# Nanobody variants against a HEPN domain-containing protein

The surface covered by this nanobody was a largely helical face of a HEPN domain-containing protein, where aromatic and aliphatic side chains lay among serines, glycines and charged residues. All structures and binding outcomes here were computed rather than measured, so experiments might show something different.

Target sequence: MVATDRVKEIFTDARSLQDDALRRLDQGDIRDAAEKAWCATRRATDDLAVARTGEEPHTTARTSNDDDALASRDNSIKPLVGRYYSRISQLHGSCFYDGICNEETERRIHQTIDYIRDAEALTA

Starting nanobody: QVQLQESGGGLVQPGGSLRLSCAASGFTSDRYIDSWVRQAPGEGREWVSDILWDENTTFYADSVKGRFTIARDNVKNTLYLLMDSLKSDDTAVYYCARKVYSPDHTSITARHWGQGTQVTVSS

Co-folded model of the target and the binder:
Amino acid sequence: MVATDRVKEIFTDARSLQDDALRRLDQGDIRDAAEKAWCATRRATDDLAVARTGEEPHTTARTSNDDDALASRDNSIKPLVGRYYSRISQLHGSCFYDGICNEETERRIHQTIDYIRDAEALTA
Amino acid sequence: QVQLQESGGGLVQPGGSLRLSCAASGFTSDRYIDSWVRQAPGEGREWVSDILWDENTTFYADSVKGRFTIARDNVKNTLYLLMDSLKSDDTAVYYCARKVYSPDHTSITARHWGQGTQVTVSS
């Protein structure tokens, strides 16, 4: 019985990363804030995958594939998968890497807590 | 050799319509997110729209929602941006972009940009 204890820990870490994202946003560092919000998103997705499969996405490579596999079995997960890809594109790709950041980026950063909440709700 | 090439820009009156095209060639991955990004004179780049590889999941900037439609034709390997109800604020160079993702979808392994196509909405 390792996955349940691990899942509880992982969701806590996702919220901590989101808190850090908000602090960086308040400091005016939107690129770092976006990357932290993306890290929180990925961590919450890891939490969901572990809760549903019992397998830790251990080395980096599995998080998105697990989401796709979960979505194939449960239509309620499909909206979260779409949000995951929107977030990797806009926070990680466009804002952090390319410097294309705007008010919608800031909105996505603030909405990361909703992503985490929704991922936690889907563990049931 | 991977390539993205935009076409279809031009001069249009306010309220008019245009269709931009972006031909993609040389890509081997089936896991990518295509985007339109625009840049008005003297301004930073502005994200316009995304479409996922499933051709169904799309996202739009608030400034274009309801007026623009992103689409992709996988037979022609071509990305489109259908622009209706154009305003002077839409005047910009429009770029298509493709972000290729690792098989696990946790990281971007390549980012590609087209050369841009000019859209001018004359008032």

Residues are numbered sequentially along each chain, not by an antibody scheme. In the starting design, the binder's CDR1 and CDR2 loops gathered around target Y85 and S89, CDR3 reached target I88 and H92, and the framework met target Q90, D98 and I100. Each candidate was built on the incumbent, the best design up to that point, and compared with it.

1. When I33->N was introduced into the starting design, predicted binding was greatly weakened. In CDR1, I33 had rested against target Y85 and S89, offering a branched hydrocarbon surface to the tyrosine. The asparagine variant could not be placed on the target with confidence, so there were no new contacts to compare. A polar amide is costly to bury without hydrogen-bond partners and probably suited this spot poorly. The starting design remained the incumbent.

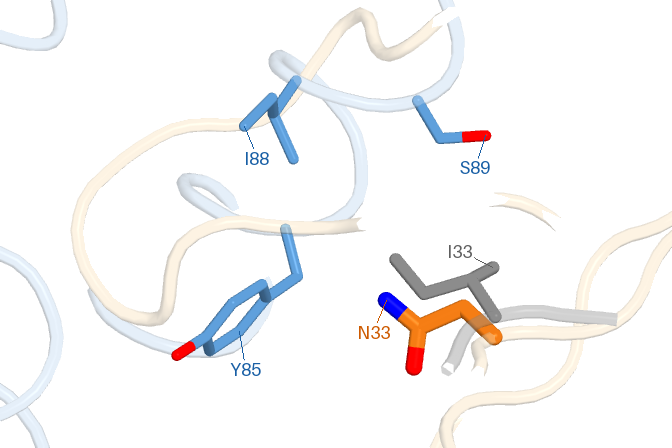
I33->N laid onto the starting design's pose near target Y85, I88 and S89, with the old side chain in gray, the new one in orange and target residues in blue. In every panel, a dashed line is a polar contact in that particular model; the text goes by what most predictions agree on, which may be fewer bonds.

2. With E55->G + T57->H in place, the modelled nanobody plausibly bound the target better. Both edits lay in CDR2. Position 55 had no lasting contact as either glutamate or glycine, and histidine at 57 only grazed target G82, as threonine had. The contacts therefore did not explain the gain. Removing a charge, freeing the backbone or adding a ring beside the target helix might each have helped, but neither edit was tested alone. Both were carried forward.

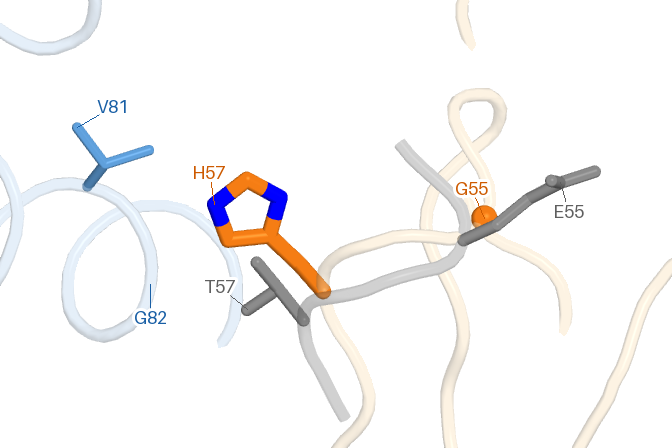
T57->H and E55->G, shown with target V81 and G82.

3. By the model's reckoning, the N56->S candidate was a stronger binder than the incumbent. Neither asparagine nor serine at this CDR2 position engaged the target consistently, but their neighbours gained contacts: binder H57 now settled against target G82, and binder F59 against target Y85. Glycine leaves an open patch on a helix that a flat ring can cover. The smaller serine may have acted indirectly, by letting the loop bring its rings closer. The edit was kept.

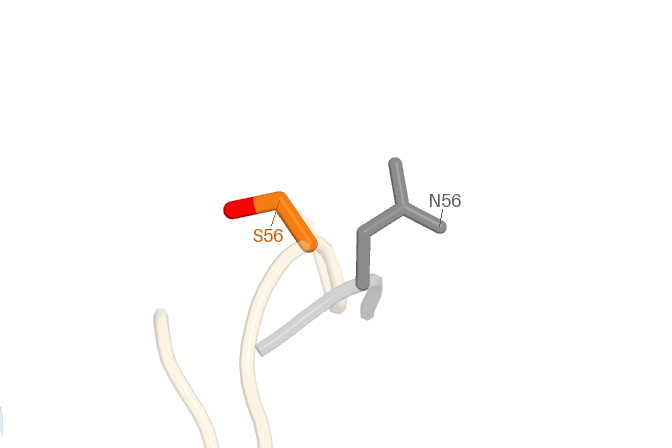
N56->S on the binder, with no target residue near enough to be drawn.

4. Carrying D50->Q + R111->Y, the modelled complex appeared far less stable than the incumbent. In CDR2, D50 had hydrogen-bonded to target S89 and Q90, and glutamine kept both partners. In CDR3, R111 had lain against target Y97 and D98, forming a salt bridge with the latter. Tyrosine still touched target D98 and hydrogen-bonded to it, but lost the charge pairing and the contact with target Y97. Each edit replaced a charged group with a neutral one, which may have weakened the polar bonds, though their shares of the loss could not be separated. Neither was kept.

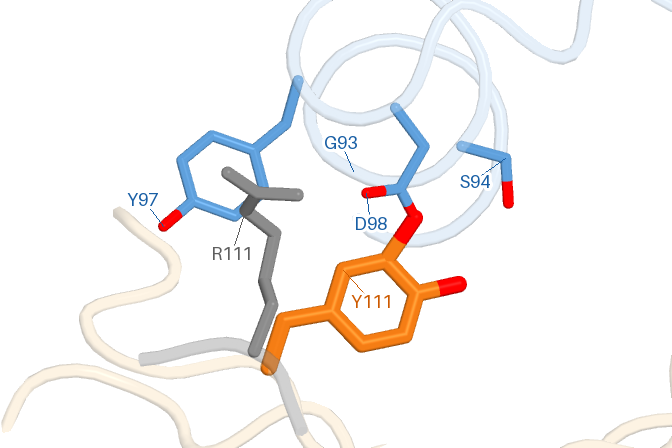
R111->Y, shown with target G93, S94, Y97 and D98.

5. With L52->F in place, the binder was predicted to underperform the incumbent by a wide margin. Leucine and phenylalanine both leaned on target Y85 from CDR2, and the only contact lost was elsewhere, between binder D104 and target A61. That small change hardly accounted for so large a drop. The rigid, bulkier ring may have fitted beside the tyrosine less well than leucine, even though both side chains are hydrophobic. Leucine stayed.

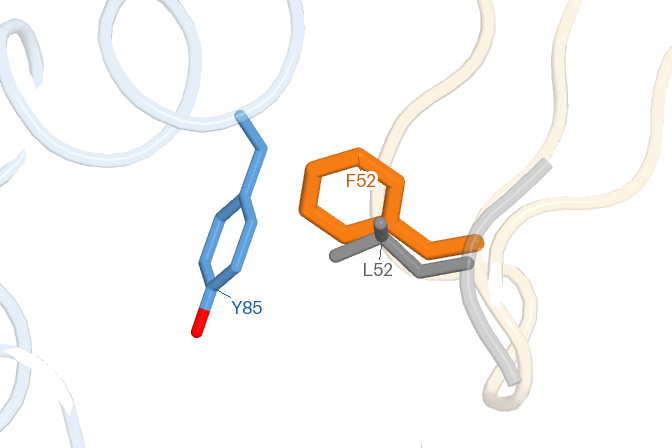
L52->F, shown with target Y85.

6. The Y101->L candidate was computed to bind more tightly than the incumbent. In CDR3, tyrosine had pressed against target Y85 and I88, whereas leucine only brushed them. Around it, binder I33 regained a contact with target Y85 and binder H105 met target L70, while binder F59 left target Y85 and binder D104 left target A61. A smaller side chain that was still nonpolar perhaps relieved crowding and let its neighbours seat better. This candidate became the incumbent.

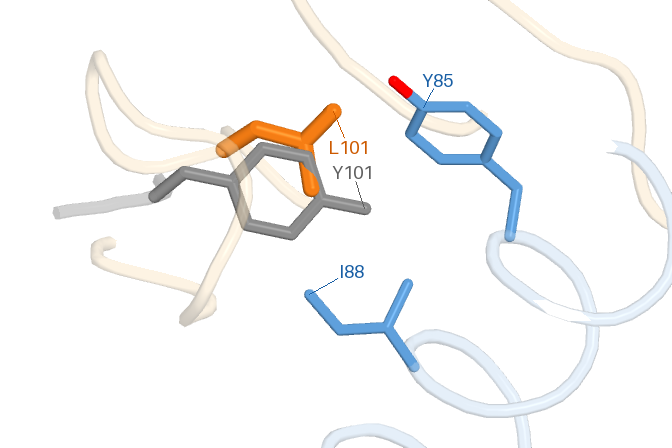
Y101->L, shown with target Y85 and I88.

7. When H57->A + S107->G was introduced into the incumbent, predicted binding was essentially unchanged. Alanine gave up the CDR2 histidine's contact with target G82, while glycine in CDR3 skimmed target I88 and H92 much as serine had. Binder H105 traded target L70 for target S64, and binder I108 lost its backbone hydrogen bond to target H92. Unless the two edits offset each other, the ring at position 57 was dispensable. The incumbent was retained.

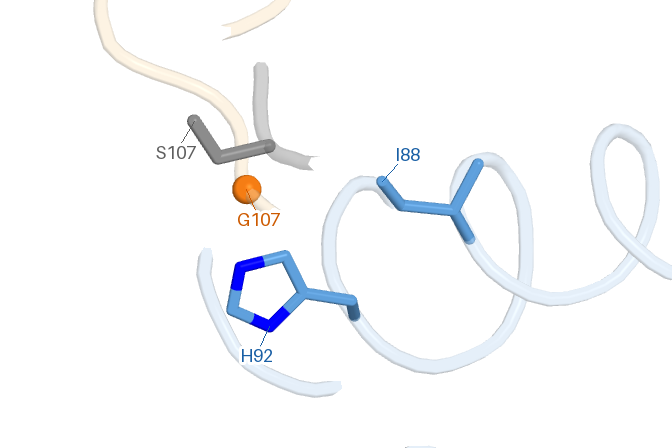
S107->G, shown with target I88 and H92.

8. With F59->N + L101->T in place, the modelled nanobody plausibly bound much worse. The CDR2 phenylalanine had covered target G82 and S86, and asparagine replaced that cover with a hydrogen bond to the serine. Threonine in CDR3 lost the leucine's light touch on target Y85 and I88. Binder H57 and K99 gained contacts with target V81 and S94 respectively, but K99 lost its bond to the backbone of target S89, and binder H105 left target L70. Both edits made the interface more polar, so lost hydrophobic burial was a reasonable explanation, although it could not be assigned to either. The pair was dropped.

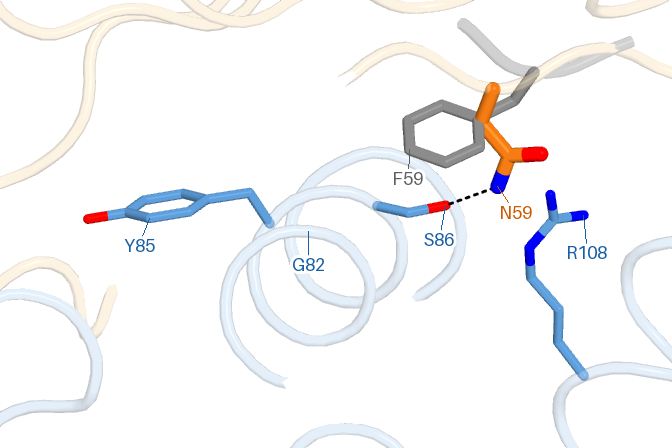
F59->N, shown with target G82, Y85, S86 and R108.

9. With I33->L + S107->D in place, the binder was predicted to match the incumbent. Leucine preserved the CDR1 contacts with target Y85 and S89. Set beside the asparagine result, this suggested that position 33 needed aliphatic bulk more than a particular branching. Aspartate in CDR3 formed a hydrogen bond to target H92, but binder I108 lost its backbone bond to that histidine, and binder K99 its bond to the backbone of target S89. The new polar contact came with no net benefit, and neither edit was adopted.

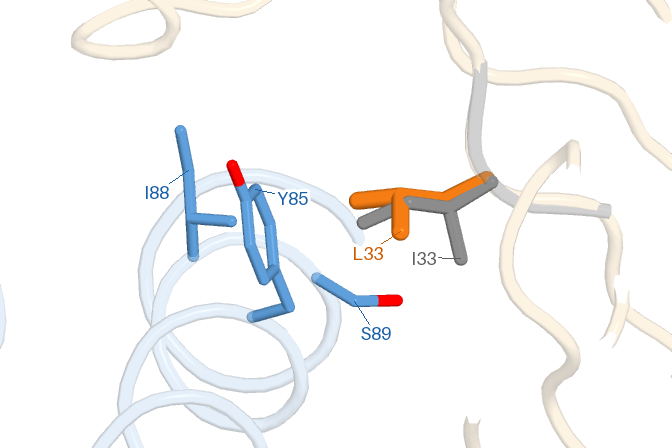
I33->L, shown with target Y85, I88 and S89.

10. The candidate with S107->G alone was computed to bind about as tightly as the incumbent. Glycine stayed in glancing contact with target I88 and H92. As in candidate 7, the backbone hydrogen bond from binder I108 to target H92 disappeared, which tied that loss to the glycine and suggested that it cost little. The comparison also supported reading H57->A as roughly neutral. Serine was retained.

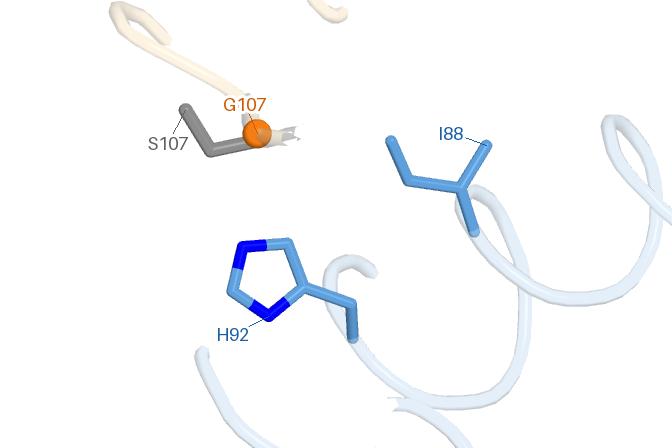
S107->G in the binder's CDR3, beside target I88 and H92.

11. By the model's reckoning, the S107->R candidate was as good a binder as the incumbent. The longer side chain came within reach of target R42 as well as I88 and H92, but touched all of them only lightly. Even a positive charge near that target arginine brought no evident penalty. With glycine, aspartate and arginine all accommodated, binder position 107 seemed to lie at a permissive edge of the interface. The incumbent stood.

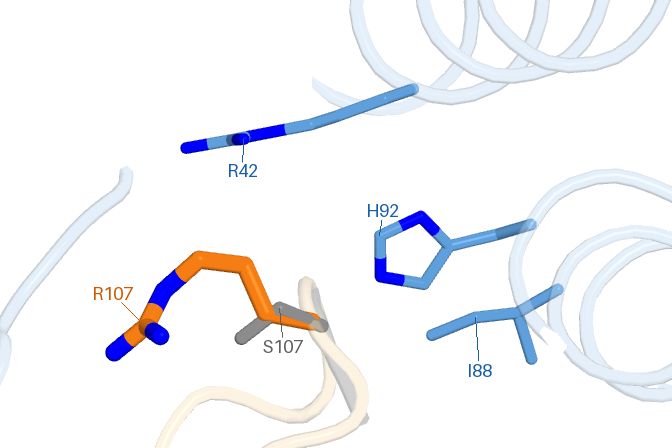
S107->R, shown with target R42, I88 and H92.

12. Carrying D50->E + D104->R, the modelled complex appeared as stable as the incumbent. Glutamate preserved both the negative charge at position 50 and the hydrogen bonds to target S89 and Q90. In CDR3, D104 had made a backbone hydrogen bond to target R73. Arginine instead lay against target R62, bonded to it backbone to backbone, and formed a salt bridge with target D66. Binder H105 moved from target L70 to S64. The added contacts may merely have replaced those given up, or offset a cost of the longer glutamate. Neither edit was carried forward.

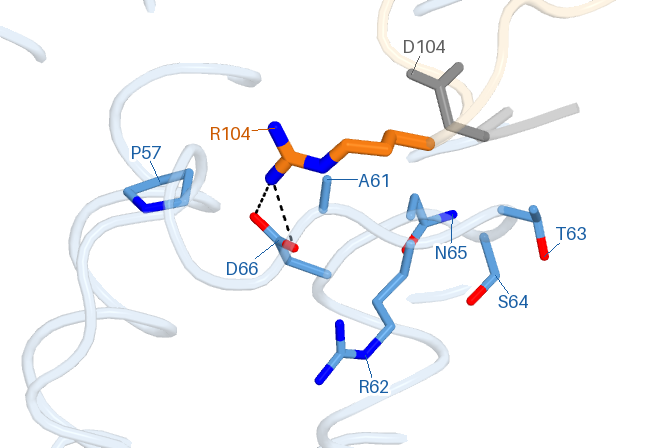
D104->R, shown with target residues including A61, R62, S64 and D66.

13. With T106->S in place, the binder was expected to equal the incumbent. This CDR3 threonine had rested on target R42 and made a backbone hydrogen bond to target W38. Serine, lacking the methyl group, lost the packing, and its backbone bonded to target R42 instead. The loop apparently could exchange one modest anchor for another. Threonine was kept.

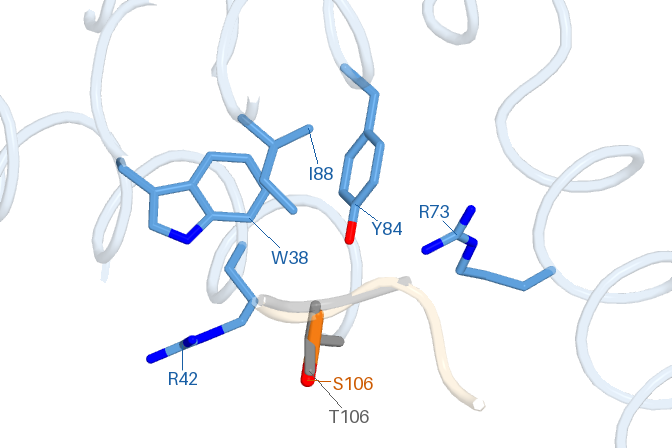
T106->S, shown with target W38, R42, R73, Y84 and I88.

14. The D50->K candidate was predicted to bind far less tightly than the incumbent. Lysine hydrogen-bonded to target S89 and S94 and lay against S89 and Q90, but the nanobody shifted on the target. Binder I33 came away from target Y85, binder F59 left target G82, and binder K99 lost its bond to the backbone of target S89. A long cation probably fitted badly where binder K99 already supplied positive charge. Only candidates with an acid at position 50 had held up, although glutamine was never tested alone. Aspartate stayed.

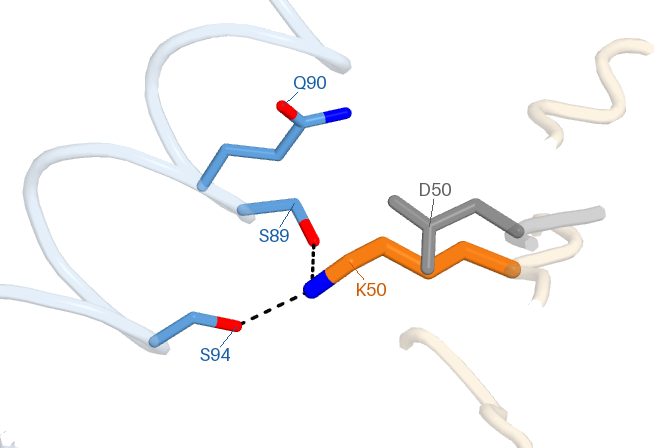
D50->K, shown with target S89, Q90 and S94.

15. When L52->W + D104->I was introduced into the incumbent, predicted binding was weakened. Tryptophan spread from target Y85 onto V81 and G82, while isoleucine exchanged the backbone bond to target R73 for a nonpolar contact with target A61. Binder H57, D62 and H105 lost their packing against target G82, E104 and L70 respectively. The result agreed with candidate 5 in suggesting that an aromatic ring at position 52 was a poor fit, but the second edit prevented a firm attribution. The pair was set aside.

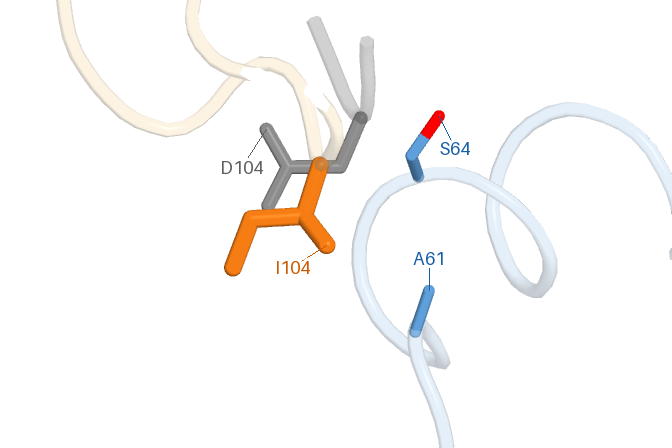
D104->I, shown with target A61 and S64.

16. With R111->G in place, the modelled nanobody plausibly bound about as well as before. Glycine abandoned the CDR3 arginine's packing with target Y97 and D98, along with its salt bridge. Binder H57 and F59 picked up target V81 and Y85 respectively, while binder I33 and H105 let go of target Y85 and L70. A salt bridge often only repays the cost of stripping water from its charges, as may have happened here. Losing it was therefore unlikely to explain candidate 4, which left the glutamine, the added tyrosine or their combination. The incumbent was unchanged.

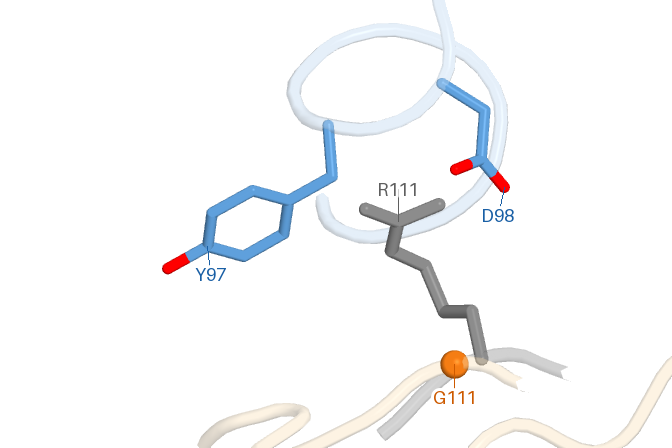
R111->G, shown with target Y97 and D98.

17. With W53->Y in place, the binder was predicted to match the incumbent. The CDR2 tryptophan had touched target Y85, whereas tyrosine found no persistent partner. Binder I33 also lost contact with target Y85, but binder F59 gained it. Several side chains surrounded that ring, and they may have partly substituted for one another. The edit was not adopted.

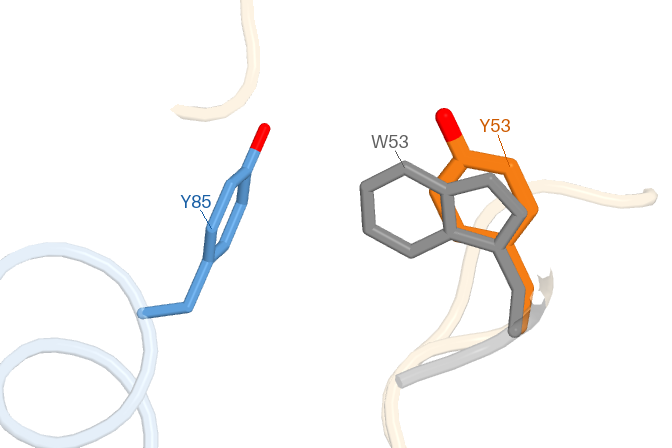
W53->Y, shown with target Y85.

The best design overall was candidate 6, carrying E55->G + N56->S + T57->H + Y101->L. It was predicted to bind far better than the starting nanobody, and its interface was modelled with confidence.

Final nanobody: QVQLQESGGGLVQPGGSLRLSCAASGFTSDRYIDSWVRQAPGEGREWVSDILWDGSHTFYADSVKGRFTIARDNVKNTLYLLMDSLKSDDTAVYYCARKVLSPDHTSITARHWGQGTQVTVSS

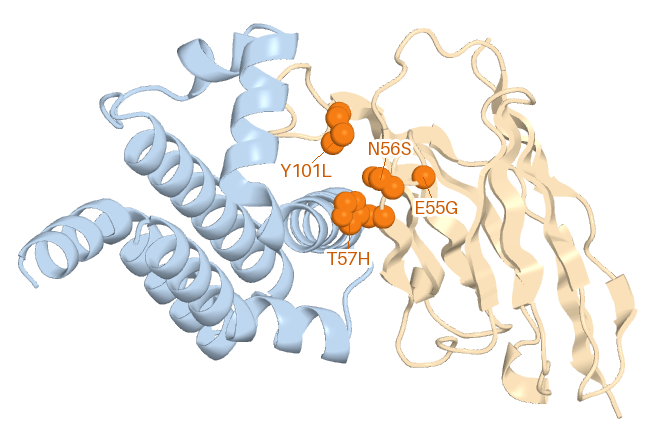
The whole final complex, with the target in pale blue, the binder in pale orange and the side chains that differ from the start as orange spheres.

The predictions favored a binder that covered the target helix from G82 to S89 with well-fitted nonpolar side chains: isoleucine or leucine at 33, leucine at 52 and probably phenylalanine at 59. Beside that patch, they favored an acid at binder position 50, facing target S89 and Q90, with binder K99 bonding to target S89 and S94. Leucine was preferred to tyrosine at 101, and serine to asparagine at 56, although neither made much direct contact. Binder H105 and I108 in CDR3, with framework V37, R45, W47, D62 and W113, extended the interface, but like K99 they were never varied.

Binder positions 53, 57, 106, 107 and 111 each tolerated at least one substitution, and extra polar contacts from 104 or 107 came with no predicted gain in the pairs tested. The changes to avoid were asparagine at 33, lysine at 50 and aromatic bulk at 52, along with the combinations D50->Q + R111->Y and F59->N + L101->T.